# A nanobody against methionyl-tRNA formyltransferase

Our target is methionyl-tRNA formyltransferase from Eubacteriales: MDFQKNEVTALRIVFMGTPEFAVPSLEMLVREGYEVVTVVTQPDKPKGRGKKTAMPPVKEFAIKNNIEVLQPSKVKTPEFVNAIRDLKPDLLVTAAYGKILPQDVLDIPPYGA

Our starting nanobody, numbered sequentially along its chain: QVQLQESGGGLVQAGGSLKLSCTASGLVDGIEAMGWFRQIARKKREFVASIDVKDSSTNYLDSVKGRFIISRDDAKNTLYLQMNSLKPEDTAVYYCAAEVEVDDDRGIYNVIYWGQGTQVTVSS

Predicted starting complex, target first:
């Protein structure tokens, strides 16, 4: 046995991303058996001429895969920092999230962001 | 789409002051927030300060609170960082960043644009 999958998949991952082209990264993590404990994505936004609210593609994927979703309107607040800290992430994985994150958030996971 | 040009870096004695500027050009209407990051030698790029375009709310790295002041001139699309009481550990390349909402054929999403950086050196 040259590799133990359970050692890698025990890491608690918070994934941050929004558009359709971020979904393949999240899908790979889920397919490979990583524990994605929460997905952080942008709030639902109006789309098209009808101004109907649409969920981000990353949120849509997370719902289909029963992954908890967090959609903060503000990421530079103690409330958001504490929310991420309470998830006890080992790693933050960002793919096209597009919000400036404060250092307090980036320092939370021991294996980095 | 958005181009960021920093200026105002240089050499300064400890305890001194510098004011950095960052002018945004291109499709600037989508800018929702701007900020400053810095790269200290042999360390990761770290957040310094940010300002929200809509409500002008600000956030600061704890170690710069009370010494650095971020501000923005909406008419000039220019971001500033007033850096006071500078310390040798503030020596870094400072980068301007802009958080931009993009609406293209992939839909609506956010992207961060970066400037090329400006060197700040604080001598002891």
């Amino acid at each position: 046995m040259d590799f133990q999958k359970n050692e890698v998949t025990a890491l608690r991952i918070v994934f941050m991303g929004t558009p359709e082209f971020a979904v393949p990264s999240l899908e790979m993590l889920v397919r490979e058996g990583y524990e994605v404990v929460t997905v952080v994505t942008q709030p639902d936004k109006p789309k098209g001429r009808g101004k109907k609210t649409a969920m981000p593609p990353v949120k849509e994927f997370a719902i289909k895969n029963n992954i908890e979703v967090l959609q903060p309107s503000k990421v530079k607040t103690p409330e958001f920092v504490n929310a991420i800290r309470d998830l006890k992430p080992d790693l933050l994985v960002t793919a096209a999230y597009g919000k400036i994150l404060p250092q307090d958030v980036l320092d939370i996971p021991p294996y980095g962001a | 789409q958005v181009q960021l040009q920093e200026s105002g870096g240089g050499l300064v004695q400890a305890g001194g002051s510098l004011k950095l500027s960052c002018t945004a050009s291109g499709l600037v209407d989508g800018i929702e927030a701007m900020g400053w990051f810095r790269q200290i030698a042999r360390k990761k790029r770290e957040f310094v300060a940010s300002i929200d375009v809509k409500d002008s709310s600000t956030n600061y790295l704890d170690s710069v609170k009370g010494r650095f002041i971020i501000s923005r001139d909406d008419a000039k699309n220019t971001l500033y960082l007033q850096m006071n009481s500078l310390k040798p550990e503030d020596t870094a390349v400072y980068y301007c960043a802009a958080e931009v909402e993009v609406d293209d054929d992939r839909g609506i999403y956010n992207v961060i644009y970066w400037g090329q950086g400006t060197q700040v050196t604080v001598s002891s």

Every structure and outcome here comes from computer prediction and scoring of the interface, not from measurement.

## Around the target's Gly98, Lys99 and Ile100

We begin with S50W in CDR2 and E99S in CDR3, a mutant expected to be a much weaker binder than the starting design. Ser50 only grazes the target's Lys76, but Glu99 is well connected: it forms salt bridges with the target's Lys76 and Lys99, packs against Lys99 and Ile100, and hydrogen-bonds to the Ile100 backbone. The mutant has no reliable docked structure. Serine may be too short, or tryptophan too bulky, and we cannot separate the two.

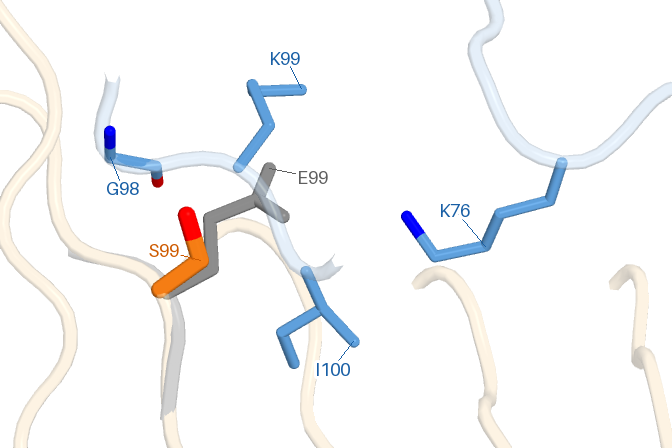
E99S, with the mutant laid onto the earlier pose near target Lys76, Lys99 and Ile100; in close-ups, old side chains are gray, new ones orange and target residues blue. Here and below, any dashes link polar atoms that lie close in one sampled model; the discussion ignores those that don't recur across predictions.

Next come I108V and N110S, both in CDR3, and predicted affinity is essentially unchanged. Valine rests against the target's Lys45 as isoleucine does. Ser110 keeps asparagine's contact with the target's Gly98 and adds hydrogen bonding to Gln42. New hydrogen bonds need not pay off, since polar groups give up water to make them. The starting design remains our baseline.

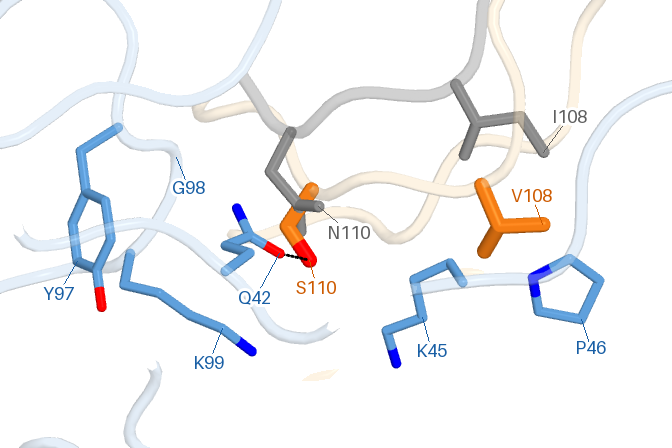
N110S and I108V beside target Gln42, Lys45 and Gly98.

Now take N110F with I112V. This pair is predicted to impair binding severely. In the baseline, Asn110 lies against the target's Gly98, and Ile112 spans Gly98, Lys99 and Ile100. The mutant cannot be placed with confidence, so we can only infer that the ring crowds the target, that valine leaves a gap, or both.

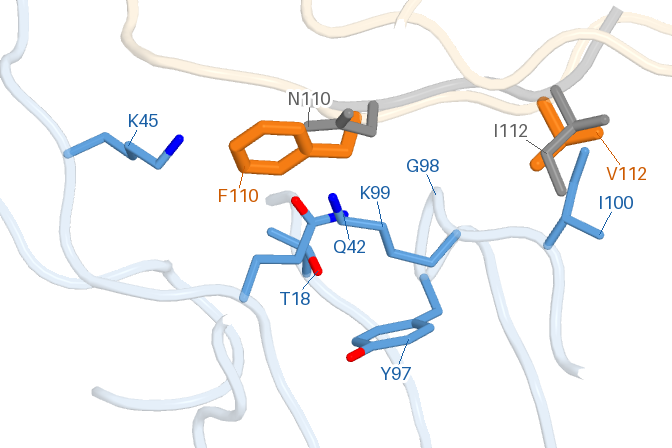
N110F and I112V near target Gly98, Lys99 and Ile100.

Over in CDR1, A33D is predicted to stabilize the complex. Alanine has no consistent contact, whereas aspartate forms a salt bridge with the target's Lys76 and packs against Ile100. The binder's Glu99 gives up its own bridge to Lys76, so the lysine changes partners, perhaps to a better-placed carboxylate. This mutant becomes the baseline.

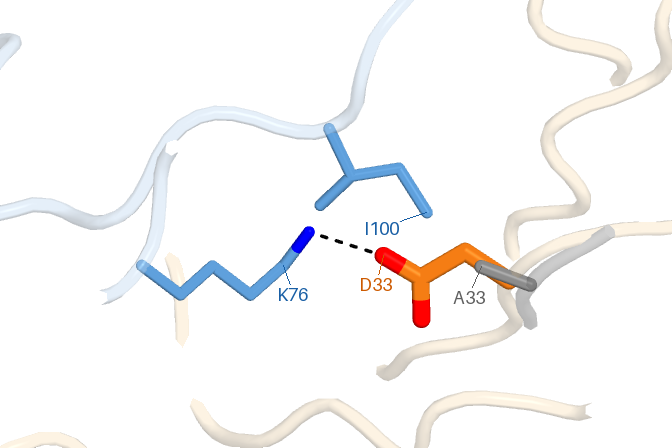
A33D with target Lys76 and Ile100.

Back in CDR3, we try I112A, and predicted affinity is far lower. Alanine offers only a methyl group where isoleucine covers the target's Gly98, Lys99 and Ile100, and no dependable pose emerges. Because this replacement comes alone, it suggests that the interface relies on that hydrophobic bulk. It also makes I112V a plausible, though unproven, contributor to the earlier loss.

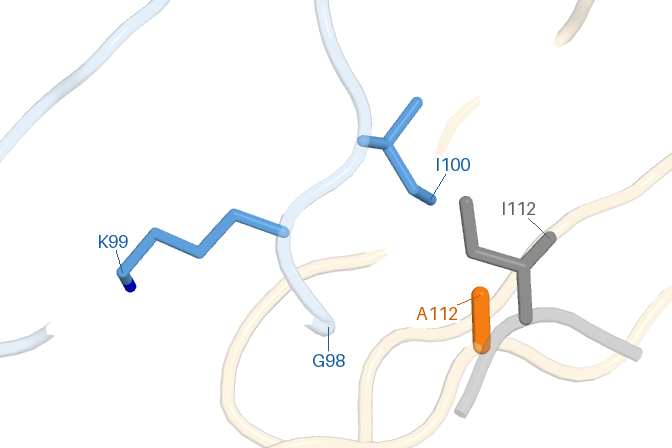
I112A facing target Gly98, Lys99 and Ile100.

## The flanks: target Lys45, Lys76 and Phe21

What about E101Q, in CDR3? By the score, it is level with the baseline. Glutamate's salt bridge with the target's Lys45 gives way to a faint contact from glutamine, and the binder's Ser50 stops packing against Lys76. The bridge seems to add little, as can happen when water competes for both charges. We keep Glu101.

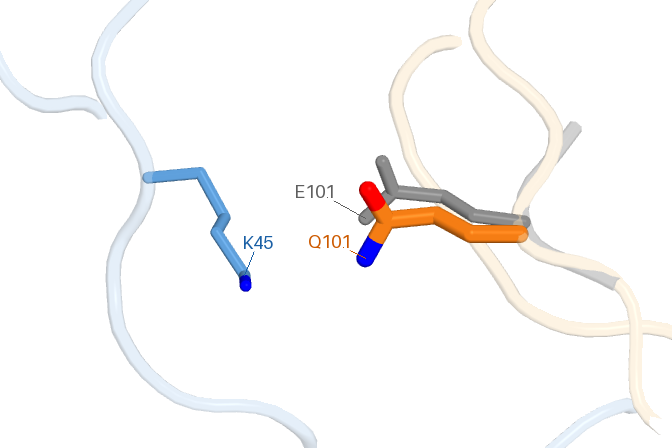
E101Q beside target Lys45.

We combine S50W with Y109I, and the mutant is predicted to destabilize the complex greatly. In the baseline, Ser50 sits against the target's Lys76, and Tyr109 in CDR3 lies on Pro19 and Phe21. The mutant's placement is too uncertain to read. Both mutants with Trp50 fare badly, which hints at limited room, but each carries another replacement, and losing the tyrosine ring could matter just as much.

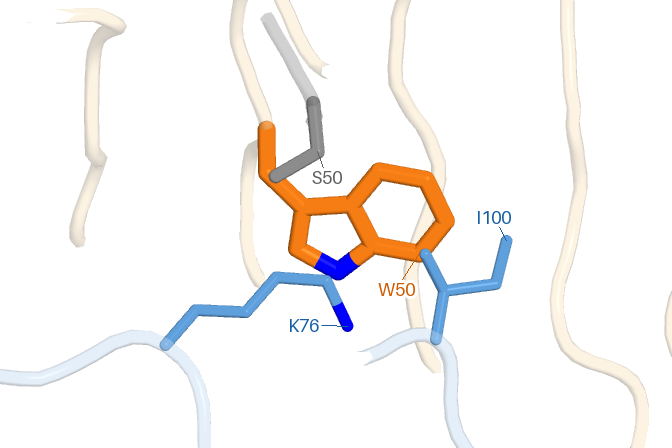
S50W near target Lys76 and Ile100.

The CDR3 replacement R106I is inferior by the score. Arginine packs on the target's Phe21, while isoleucine leaves that ring and merely brushes Lys47. The binder's Asn110 gains contact with Gln42 and a hydrogen bond to Lys45, apparently without making up the difference. Arginine's long chain and flat end may suit an aromatic partner better than a short, branched side chain does.

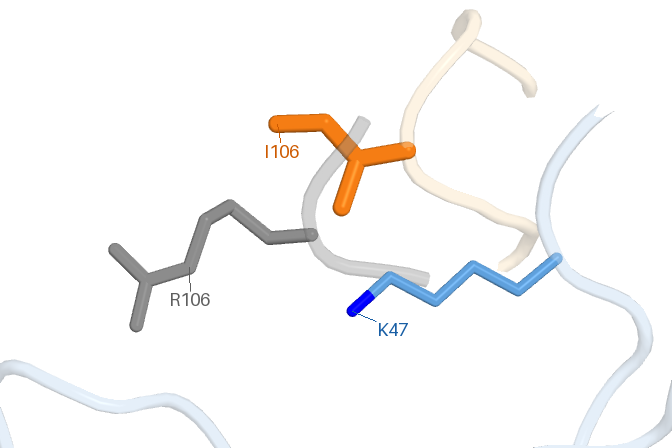
R106I near target Lys47, with the old binder laid onto the new pose.

In CDR2, N59D is expected to give a weaker binder. You might picture aspartate pairing with the target's Lys76, which asparagine already touches. Instead, it packs on Pro102 and hydrogen-bonds to the Gln103 backbone. The binder's Ser50 trades packing for a hydrogen bond with Lys76, and framework Phe47 loses both its Pro102 contact and its backbone hydrogen bond to Gln103. That disturbance may be the cost, and Asn59 stays.

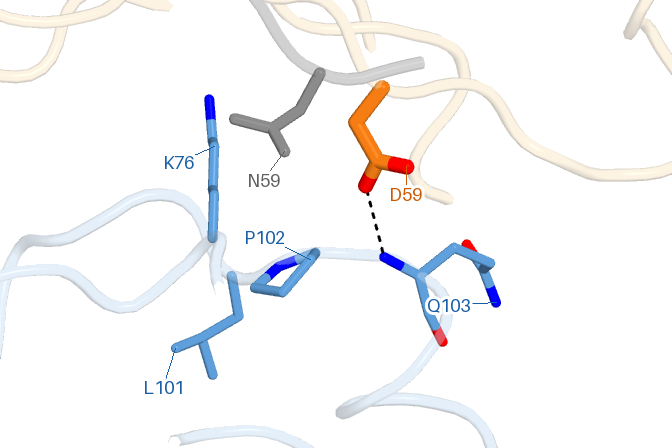
N59D among target Lys76, Pro102 and Gln103.

## CDR1 and CDR3 against Ile100 and the lysines

At the base of CDR3, A97V is predicted to improve binding. Alanine hardly reaches the target's Ile100, but valine packs against it, joining the binder's Phe37, Phe47 and Ile112. The added methyl groups probably fill spare space around this hydrophobic side chain, outweighing the loss of Ser50's contact with the target's Lys76. Our baseline now carries A33D and A97V.

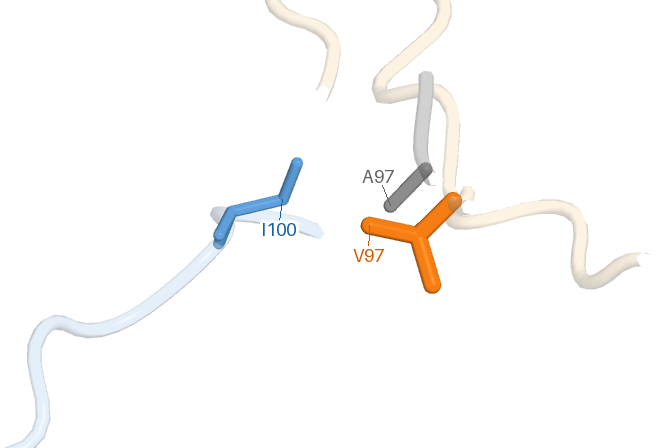
A97V next to target Ile100.

With I108E, predicted affinity is lower. Glutamate packs on the target's Lys45 just as isoleucine does, and forms no salt bridge, so the contacts do not explain the drop. Since valine is tolerated here in an earlier pair, this position may prefer a nonpolar surface against the lysine's hydrocarbon stem.

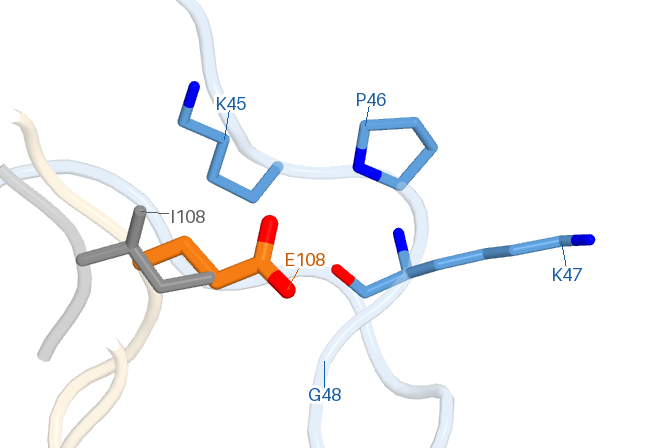
I108E alongside target Lys45, Pro46 and Lys47.

Then we pair D33E with R106Y, which is predicted to impair binding. Glu33 preserves aspartate's salt bridge with the target's Lys76 and its packing on Ile100, and the binder's Glu99 picks up contact with Gly98. Tyr106, however, leaves the target's Phe21 and only skims Glu20. That echoes R106I and makes position 106 the likelier cause, although the longer acid at 33 is not cleared.

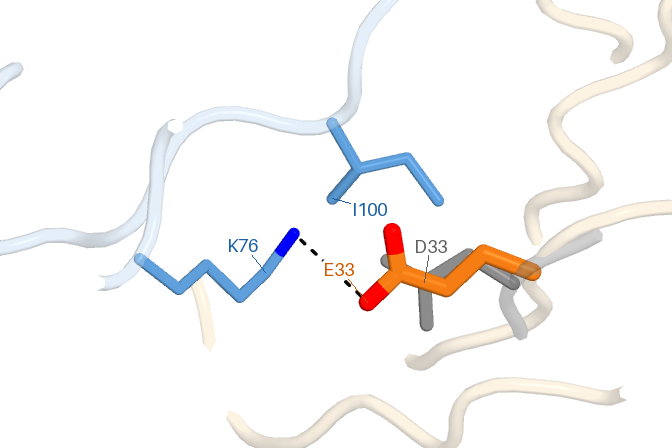
D33E with target Lys76 and Ile100.

Shortening an acid with E99D makes no appreciable difference to predicted affinity. Aspartate retains the salt bridge with the target's Lys99, the packing on Lys99 and Ile100, and the hydrogen bond to the Ile100 backbone. The binder's Glu32 and Asp33 also bridge to Lys99, and Asn110 packs against it, while Asp33 loses contact with Ile100. More acids around one lysine bring no evident gain, and the baseline stands.

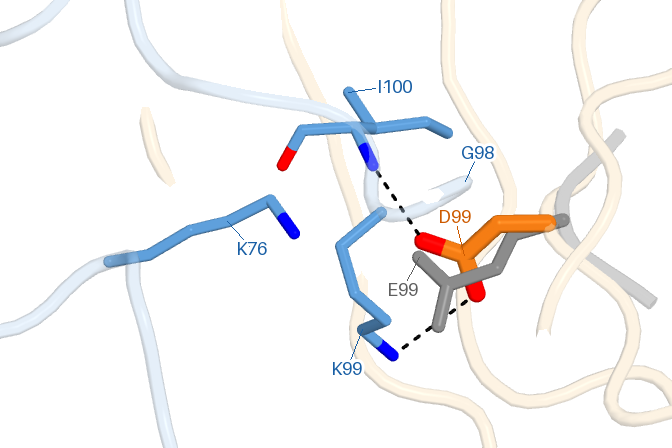
E99D near target Lys76, Lys99 and Ile100.

## CDR3 and the target's Thr18 to Phe21

Consider E99Q together with R106H. This mutant is expected to be a stronger binder. Glutamine gives up the salt bridge with the target's Lys99 but keeps the packing and the hydrogen bond to the Ile100 backbone, and the binder's Asn110 gains contact with Lys99. Histidine stays on the target's Phe21, unlike isoleucine or tyrosine, and also packs against and hydrogen-bonds to Glu20. Its compact, polar ring seems suited to both neighbors, but we cannot credit either replacement separately. Both enter the baseline.

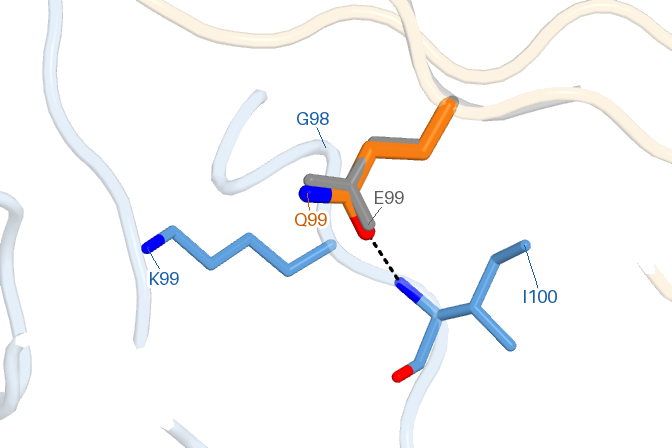
E99Q beside target Gly98, Lys99 and Ile100.

Moving to D105F and Y109E, we find a mutant far inferior by the score. Asp105 has no regular partner, and phenylalanine only just reaches the target's Gly48. Tyr109 covers the target's Thr18, Pro19 and Phe21, whereas glutamate holds no lasting contact. The binder's His106 also loses Glu20 and Phe21, despite gains elsewhere between Gln99 and the target's Gly98, and between Asn110 and Gln42. A charge probably suits this largely nonpolar patch poorly, though Phe105 may share the blame.

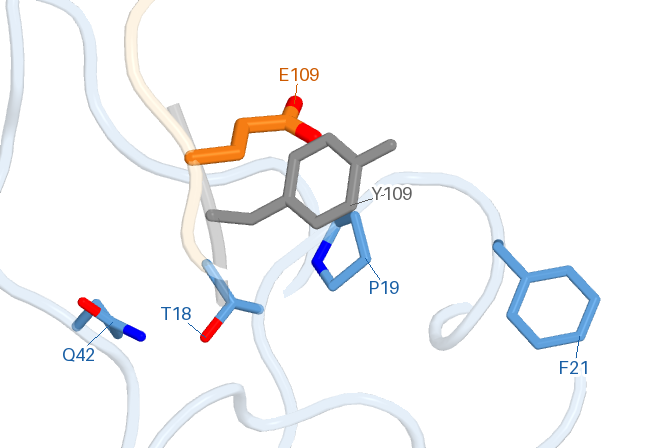
Y109E near target Thr18, Pro19 and Phe21.

The pair Y109M and V111N is predicted to destabilize the complex markedly. Methionine keeps the target's Pro19 but misses Thr18 and Phe21, and Asn111 loses valine's slight touch on Gly98. The binder's Asn110 gains contact with Gln42, but Glu101 loses its bridge to Lys45 and His106 lets go of Glu20. Tyrosine's broad ring may help position the whole loop, although no mutant changes it alone.

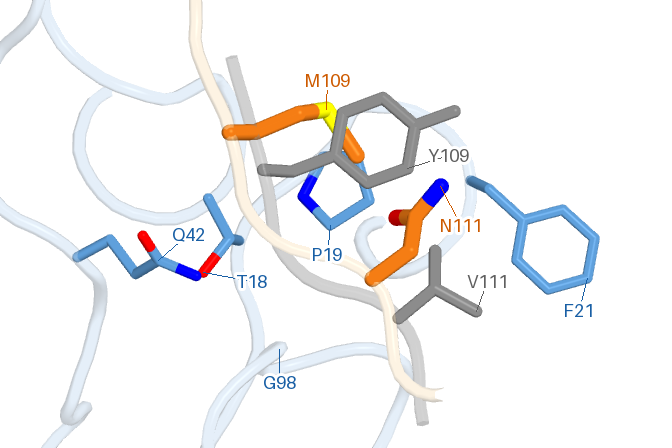
Y109M and V111N near target Thr18, Pro19, Phe21 and Gly98.

## What this target asks of a binder

The best design carries A33D, A97V, E99Q and R106H. Its predicted affinity is far higher than that of the starting nanobody, and its modelled interface is moderately confident.

Here is its sequence: QVQLQESGGGLVQAGGSLKLSCTASGLVDGIEDMGWFRQIARKKREFVASIDVKDSSTNYLDSVKGRFIISRDDAKNTLYLQMNSLKPEDTAVYYCVAQVEVDDDHGIYNVIYWGQGTQVTVSS

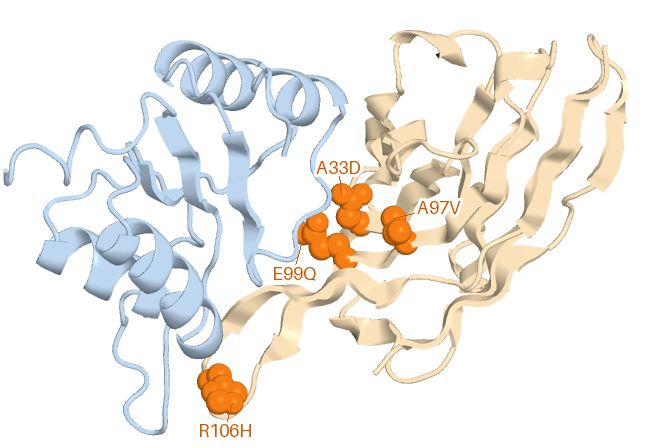
The final complex, with the target pale blue, the binder pale orange and the side chains that differ from the start as orange spheres.

The predictions favor hydrophobic enclosure of the target's Ile100, with valine at binder position 97 and isoleucine at 112, alongside framework Phe37 and Phe47. They favor aspartate at 33, facing the target's Lys76, and asparagine at 59. Position 99 seems to need a side chain that packs and hydrogen-bonds to the Ile100 backbone, which glutamate, aspartate and glutamine all do. Its charge appears optional, as does that of the binder's Glu101.

Toward the target's Thr18 to Phe21, the predictions favor keeping Tyr109, with a residue at 106 that stays on Phe21. Histidine does so and reaches Glu20 too. Against the target's Lys45, they favor a nonpolar side chain at 108.

They argue against trimming Ile112, putting isoleucine at 106, or adding acids at 59 or 108 simply because a lysine is nearby. On the less certain evidence of paired replacements, they also discourage bulky rings at 50 or 110, tyrosine at 106, and giving up the aromatic ring at 109.